Side-chain replacements in a minibinder against a Corynebacterium durum toxin

The target was the toxin component of a putative toxin-antitoxin system from Corynebacterium durum, or possibly one domain of it.

Target sequence: MAEFQDFIDIAAPPETVFDYLTTNEGMTAWMGQYADLDPTPGGQFAVDITGHPVRGEYLVVEPYRRVVFTWGFIGSHHLPAGASTVEFILTPINGGTRVELRHFNLPETEVAGHKHGWTYFLPRLKTAGAGHDAGPDHWDPLPD

Its binding site spanned a helical patch around E25 and T28, strands bearing Q33, Y34 and D48, a short loop at T50 and G51, and an acidic loop running from D133 to D140.

Starting binder, 63 residues: NRRRELIERYTARFERLFDEFVYNFGKYARRGDFELARLVLESFIRQVAQDLPSLIRKLRANQ

Predicted starting complex, target first:
Amino acid sequence: MAEFQDFIDIAAPPETVFDYLTTNEGMTAWMGQYADLDPTPGGQFAVDITGHPVRGEYLVVEPYRRVVFTWGFIGSHHLPAGASTVEFILTPINGGTRVELRHFNLPETEVAGHKHGWTYFLPRLKTAGAGHDAGPDHWDPLPD
Amino acid sequence: NRRRELIERYTARFERLFDEFVYNFGKYARRGDFELARLVLESFIRQVAQDLPSLIRKLRANQ
């Protein structure tokens, strides 16, 4: 199993950034076209990213500090629903929030694609979290 | 005005969701990926159906 990690700094307080990880309209401001989120331990994590259904559950929801949810795709043999784990840690910094991401329990075959996805989506979270329009999501998991 | 801000936010949100739908649906349909095109359409419909009642509840809460 492998992992991906990265961080961004967002010009907004942790309370604001937290909403983008825990609300339907917050999530789809930067990632996905549909979200149905229940942000409590054991609650549903469901996000449709460009038609691909991501499914899992929240494991940890510490207000304004830490959000952990599981992640996988309906119908995938390589990464079934809930089979990997995404952790966001929010730390107040001067002028905003440091957002640290870890995505772990990834099969090796899924690492490159998820690295590519997070490289696309994390800048969108930075823009949206700071109160700006991230623009239309043109993510293509199946590039030509 | 809180009500006006909510309406403006949701209007911009709906415009973005529609633009994404047109782009993604067209992409998959041109490729012949009709199952993915169907899922893109269904996701868009579900998101709009979810957002409108949520907006109405927020507007009523800010009377």

The binder's first helix lay along the helical patch and acidic loop, while its second mainly faced the strands. All structures and binding outcomes here were computed, not measured. Each mutant was built from and compared with the template, meaning the best design so far.

1. R13S and Y23N, both in the binder's first helix, weakened predicted binding. R13 had hydrogen-bonded to target T28, and Y23 had rested against target H138. The shorter side chains may have fallen short of these partners, but the mutant could not be placed reliably, and neither replacement could be blamed alone.

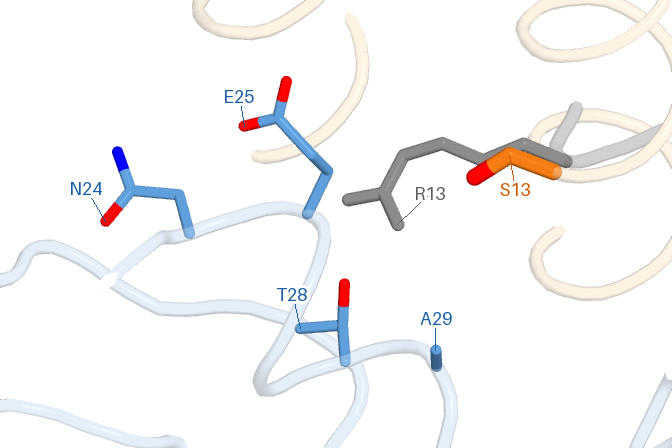
R13S overlaid on the template's pose near target E25 and T28, with the old side chain gray, the new one orange and target residues blue. Each close-up shows one of several predicted models, with close polar atoms joined by dashes; the text goes by what most predictions agree on, which may be fewer bonds.

2. The pair E20F and K27R was predicted to destabilize the complex. Binder E20 had hydrogen-bonded to the backbone of target D137, while K27 had formed a salt bridge with target D140. Phenylalanine has no polar group for such a bond, and arginine presents its charge differently. Either could have mattered, though the mutant's position remained uncertain.

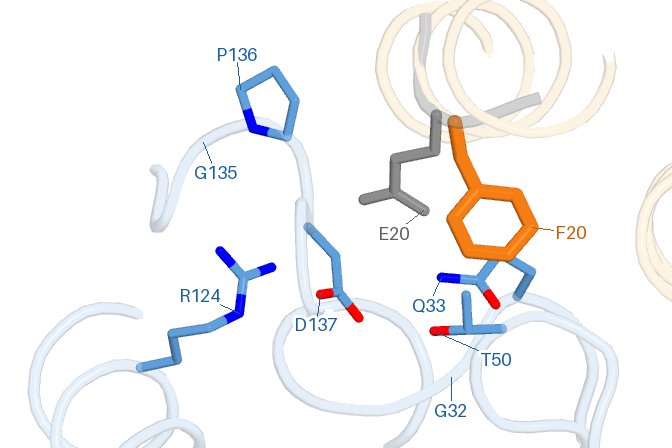
E20F overlaid on the template's pose beside target Q33, P136 and D137.

3. With D19E and E20S in the first helix, predicted binding was far stronger. Binder D19 had only grazed target P136, whereas the longer E19 packed against it and hydrogen-bonded to target H138. S20 gave up packing on target Q33 and P136 but kept the bond to the D137 backbone. Extra reach at 19 may have helped, as may less bulk and negative charge beside the acidic loop. Both replacements entered the template.

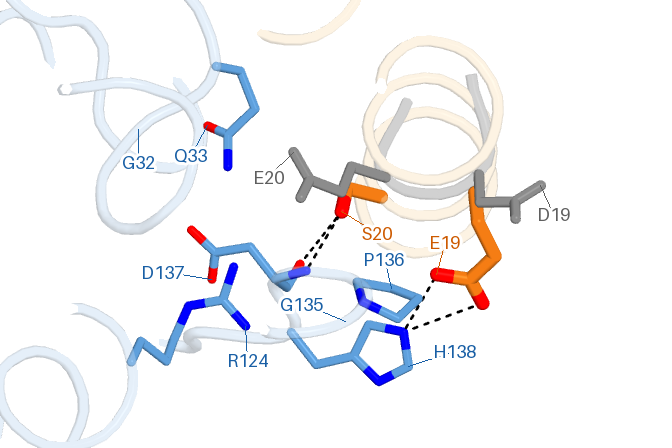
D19E and E20S with target Q33, P136, D137 and H138.

4. Combining S20Y with V40T made predicted binding much weaker. Binder S20 had sat against target D137, while V40, in the second helix, had only brushed target T50 and G51. No dependable arrangement emerged. Crowding of the loop by tyrosine was plausible, although V40T could also have contributed.

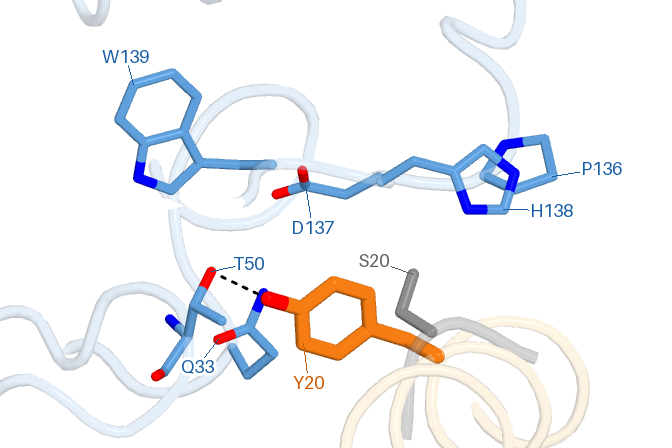
S20Y among target Q33, T50, D137 and H138.

5. N24H and A29V together were predicted to stabilize the complex, and both were carried forward. Binder N24 had packed only against target T50. H24 retained that contact, added packing on target H138 and W139, and hydrogen-bonded to the backbones of D137 and W139. Binder position 29 made no consistent contact before or after. A polar ring linking two target loops seemed the likelier explanation, though it was not tested separately.

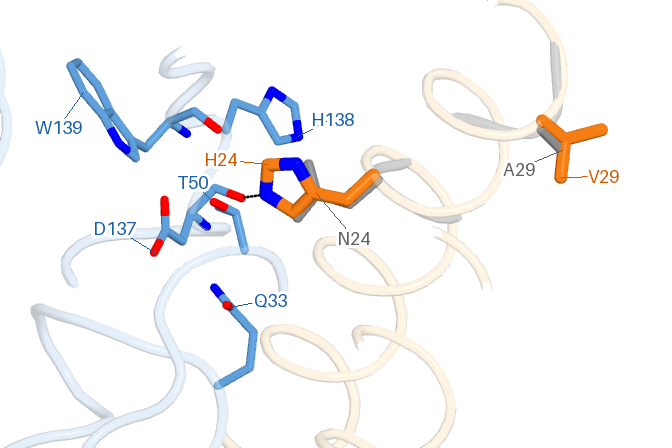
N24H and A29V, shown with target T50, D137, H138 and W139.

6. H24E alone sharply weakened predicted binding. It removed the binder ring that had nestled among target T50, H138 and W139, and left no trustworthy placement. Glutamate probably suited this spot poorly because it lacks a flat packing surface, cannot normally donate a side-chain hydrogen bond, and carries the same charge as the loop.

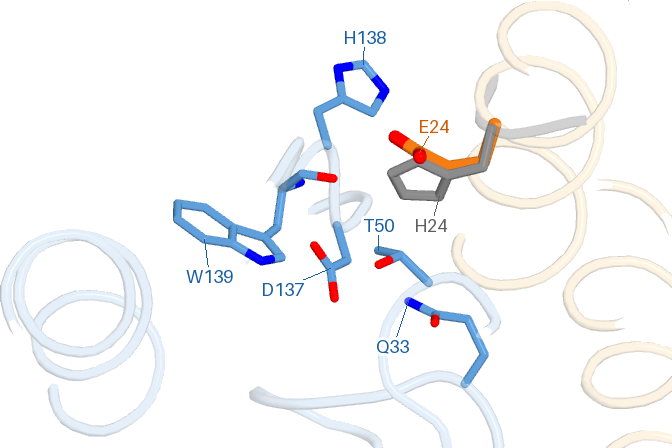
H24E superimposed on the template's pose near target T50, H138 and W139.

7. Predicted binding was far weaker after R31K, late in the first helix. Binder R31 had formed a salt bridge with target D140. Lysine preserved the charge, yet the mutant had no reliable binding mode, so charge alone appeared insufficient. Arginine's reach or broader hydrogen-bonding group may have mattered, but the contacts did not settle this.

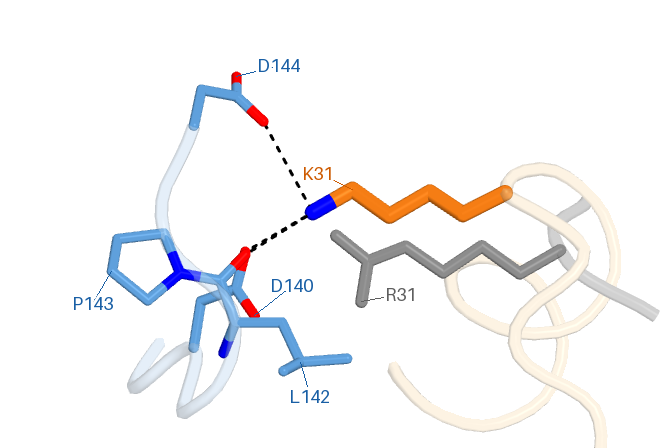
R31K beside target D140, L142, P143 and D144.

8. The double replacement Y23D and H24D was predicted to destabilize the complex greatly. Both binder rings had leaned on target H138, with H24 also reaching T50 and W139. The new contacts were uncertain, but exchanging two rings for short acids likely sacrificed packing and added repulsion from the acidic loop.

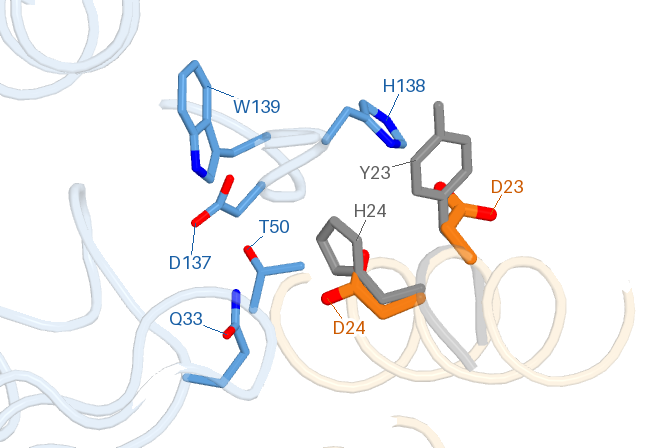
Y23D and H24D with target T50, D137, H138 and W139.

9. Y23T with R31F gave much weaker predicted binding. Threonine lacked the broad face that binder Y23 had offered target H138, and phenylalanine could not reproduce the salt bridge from R31 to target D140. Either loss might have contributed, and no credible structure was available to distinguish them.

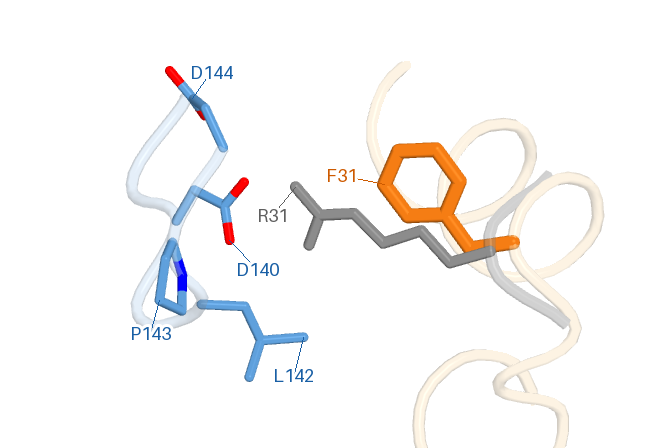
R31F laid onto the template's pose near target D140 and L142.

10. The single replacement K27H weakened predicted binding. Binder K27 had paired with target D140, but H27 hydrogen-bonded to target E25, in the helical patch, with the binder in a different orientation. The long, positive lysine may therefore have helped align the first helix on the acidic loop, a task less suited to a shorter, mostly neutral histidine.

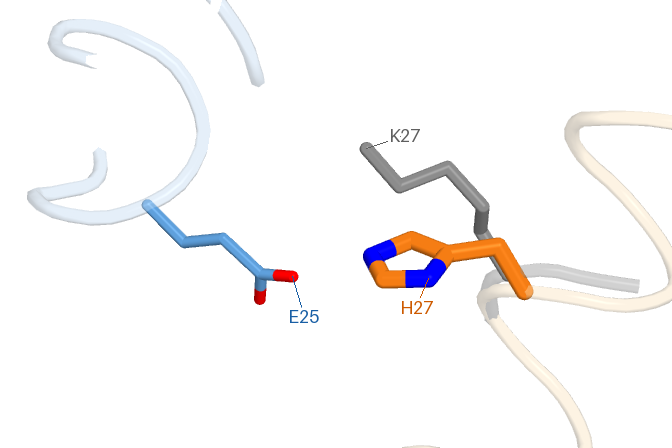
K27H near target E25, with the template binder laid onto the mutant's pose.

11. When R9D and R31D were introduced, predicted binding fell steeply. These arginines, toward opposite ends of the binder's first helix, had made salt bridges with target E25 and D140, respectively. Reversing both charges presumably turned attraction into repulsion, although the mutant could not be positioned with confidence.

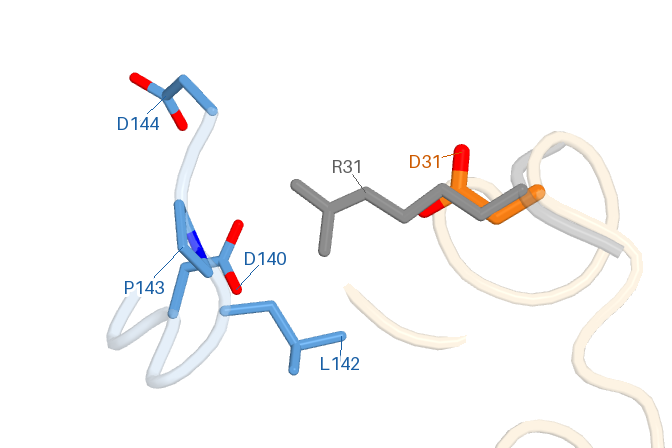
R31D overlaid on the template's pose beside target D140 and D144.

12. In the second helix, R46N and Q47L were predicted to destabilize the complex. Both original binder residues had packed against target Y34, with R46 also forming a salt bridge to D48 and Q47 bonding to the A35 backbone. The binder shifted, leaving N46 without a lasting partner and L47 against target P13 and G96. Losing polar links to the strands may have let it slide.

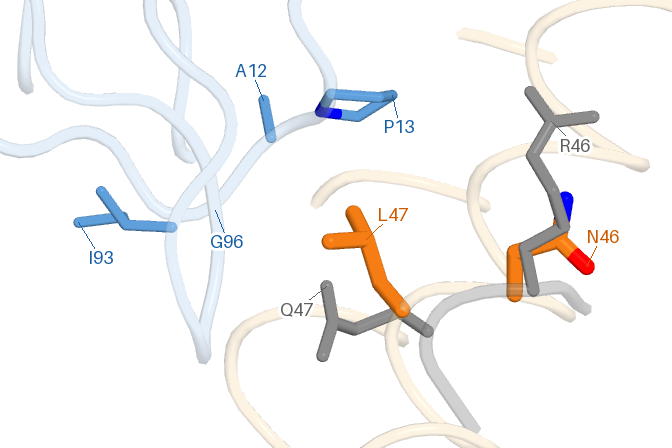
R46N and Q47L with target P13 and G96, the template binder laid onto the mutant's pose.

13. R16S made predicted binding far weaker. From the first helix, binder R16 had formed a salt bridge with target D133 and lain across G135 and P136. The mutant sat differently, with S16 merely skimming target A11. This suggested that arginine anchored the loop through both its charged tip and its long stem, neither of which serine could supply.

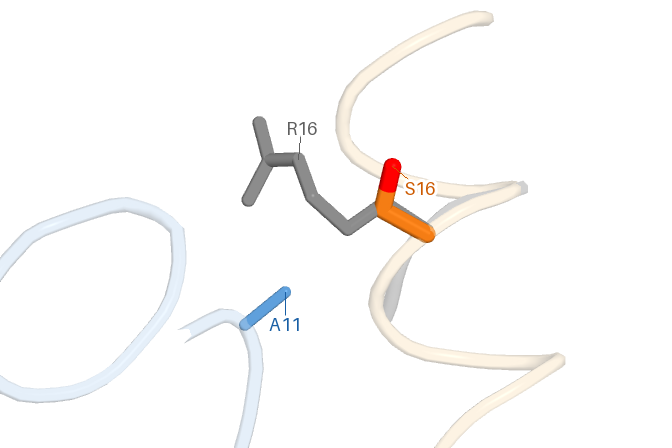
R16S near target A11, with the template binder superimposed on the mutant's pose.

14. A large drop in predicted binding followed S43V in the second helix. Valine still packed against target Q33 and D48 but lacked serine's hydrogen bond to D48. Elsewhere, binder H24 and Y28 lost their bonds to the backbones of target D137 and T50, and binder L36 lost its packing on G51. The small hydroxyl side chain apparently helped seat both helices in a way that branched, nonpolar valine did not.

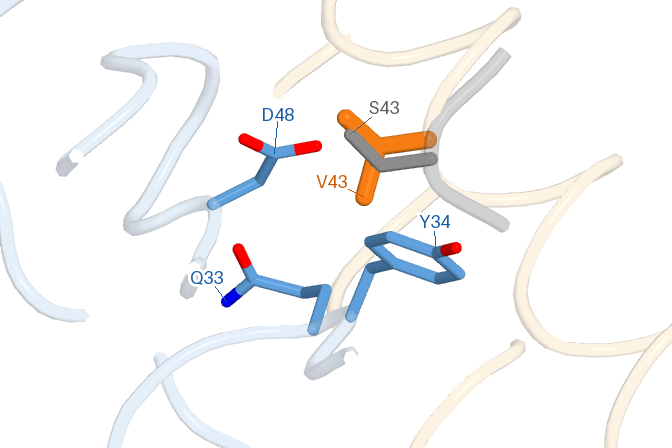
S43V facing target Q33, Y34 and D48.

15. S20Y, this time with R31N, was predicted to destabilize the complex severely. Binder S20 had hydrogen-bonded to target Q33 and the D137 backbone, and R31 had paired with target D140. The mutant's placement was unresolved. The result again fitted limited room at position 20, but tyrosine had not been tried alone, and losing R31 might have sufficed.

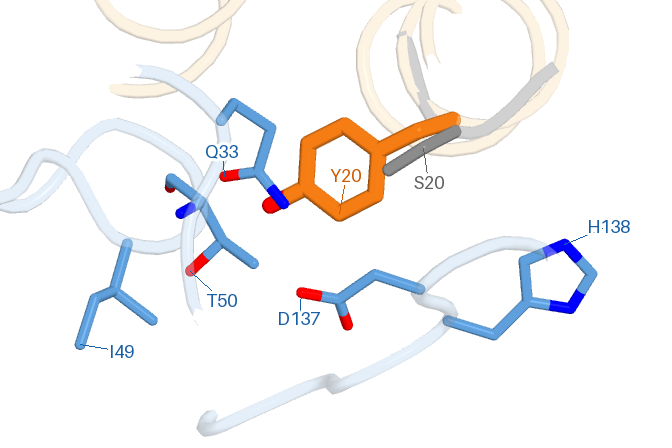
S20Y laid onto the template's pose among target Q33, T50 and D137.

16. Predicted binding was much weaker with R13K and Y28R. Binder R13 had hydrogen-bonded to target T28 and the E25 backbone, which K13 hardly reached. Binder position 28 traded a bond to the target T50 backbone for a salt bridge with D140. Binder Y10 also lost its hold on E25, and binder R46 came close to the similarly charged target R55. The added salt bridge seemingly could not offset these changes.

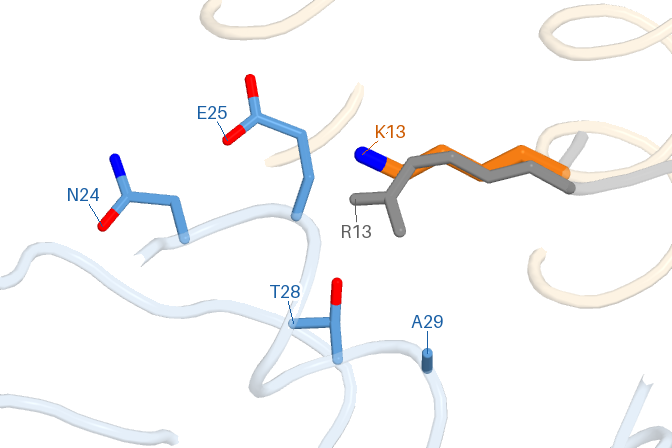
R13K beside target N24, E25, T28 and A29.

17. L17V plus R31M greatly weakened predicted binding. Binder L17 had made only glancing contact with target Q33 and T28, and neutral methionine could not replace the R31 salt bridge to target D140. Valine is also less favorable in helices than leucine. With no well-defined complex, both explanations remained tentative.

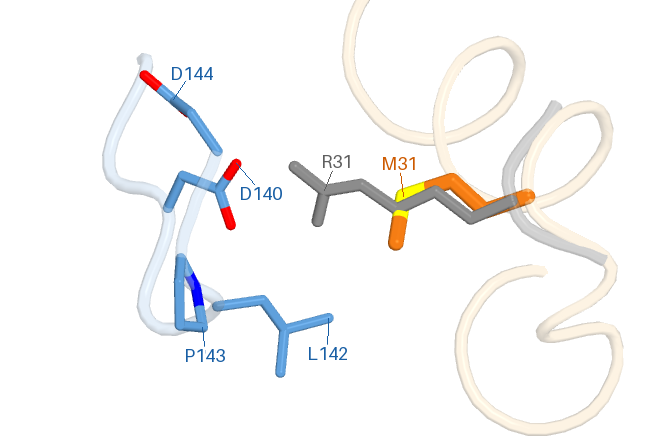
R31M superimposed on the template's pose near target D140 and L142.

18. H24Y and R46W, one in each helix, were predicted to be strongly destabilizing to the complex. Binder H24 had linked target T50 to the acidic loop, and R46 had engaged target Y34 and D48. The mutant's contacts could not be assigned reliably. Tyrosine may have been too large to mimic histidine's bonding, while tryptophan removed a complementary charge.

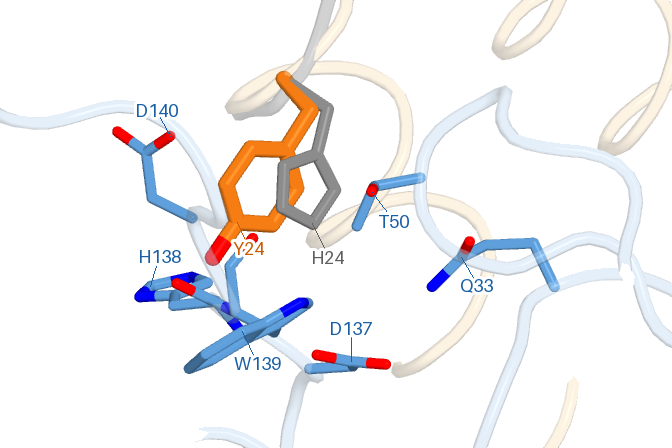
H24Y overlaid on the template's pose with target T50, D137, H138 and W139.

19. L39F in the second helix strengthened predicted binding and joined the template. Binder L39 had packed only on target G51, whereas F39 covered D48, G51 and P53, suggesting that the broad ring fitted this surface better. Binder Y23 also gained a hydrogen bond to target D140. The improvement came even though binder R31 lost its salt bridge to D140 and L36 its packing on target H52.

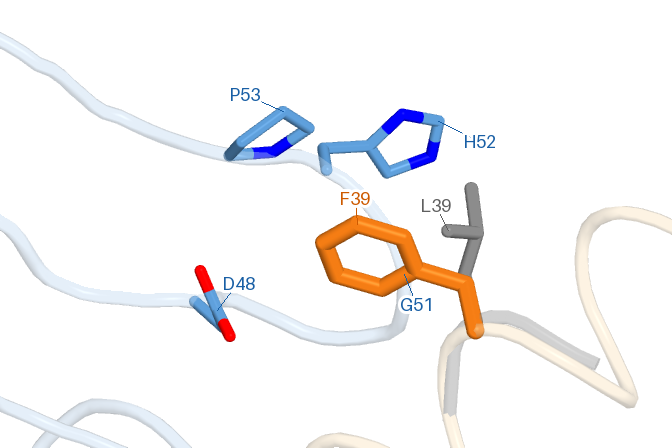
L39F against target D48, G51, H52 and P53.

The best design carried D19E, E20S, N24H, A29V and L39F. Its predicted binding was far stronger than that of the starting binder, and its interface was modelled with confidence.

Final binder: NRRRELIERYTARFERLFESFVYHFGKYVRRGDFELARFVLESFIRQVAQDLPSLIRKLRANQ

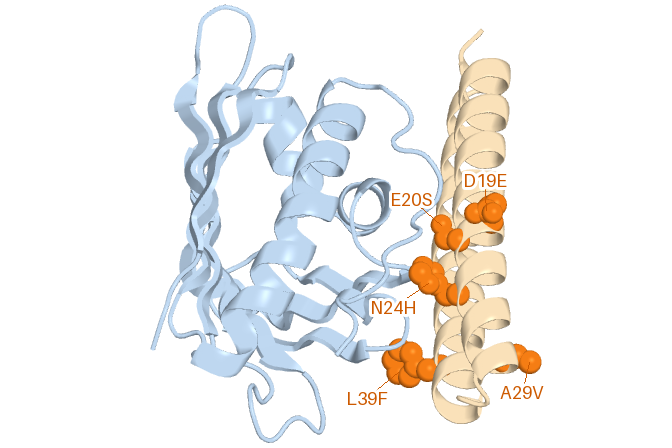
The final complex, with the target pale blue, the binder pale orange and side chains that differ from the start as orange spheres.

Along the target's acidic loop, the predictions favored long, positive binder side chains, with R16 facing D133 and K27 facing D140. Between them they favored glutamate at 19 together with a small serine at 20, and rings at 23 and 24 that could both pack and hydrogen-bond. Binder Y10 and R13 held the helical patch through hydrogen bonds. Arginine remained preferred at 31, although the final contacts did not explain why.

Against the strands and short loop, the predictions favored an aromatic ring at binder position 39, a small hydroxyl at 43 for target D48, and long polar residues at 46 and 47 beside target Y34. They argued against an acid at 24, serine at 16, histidine at 27, valine at 43 and even lysine at 31. Bulky rings at 20 and charge reversals at 9 and 31 also looked best avoided, though that evidence came only from paired replacements.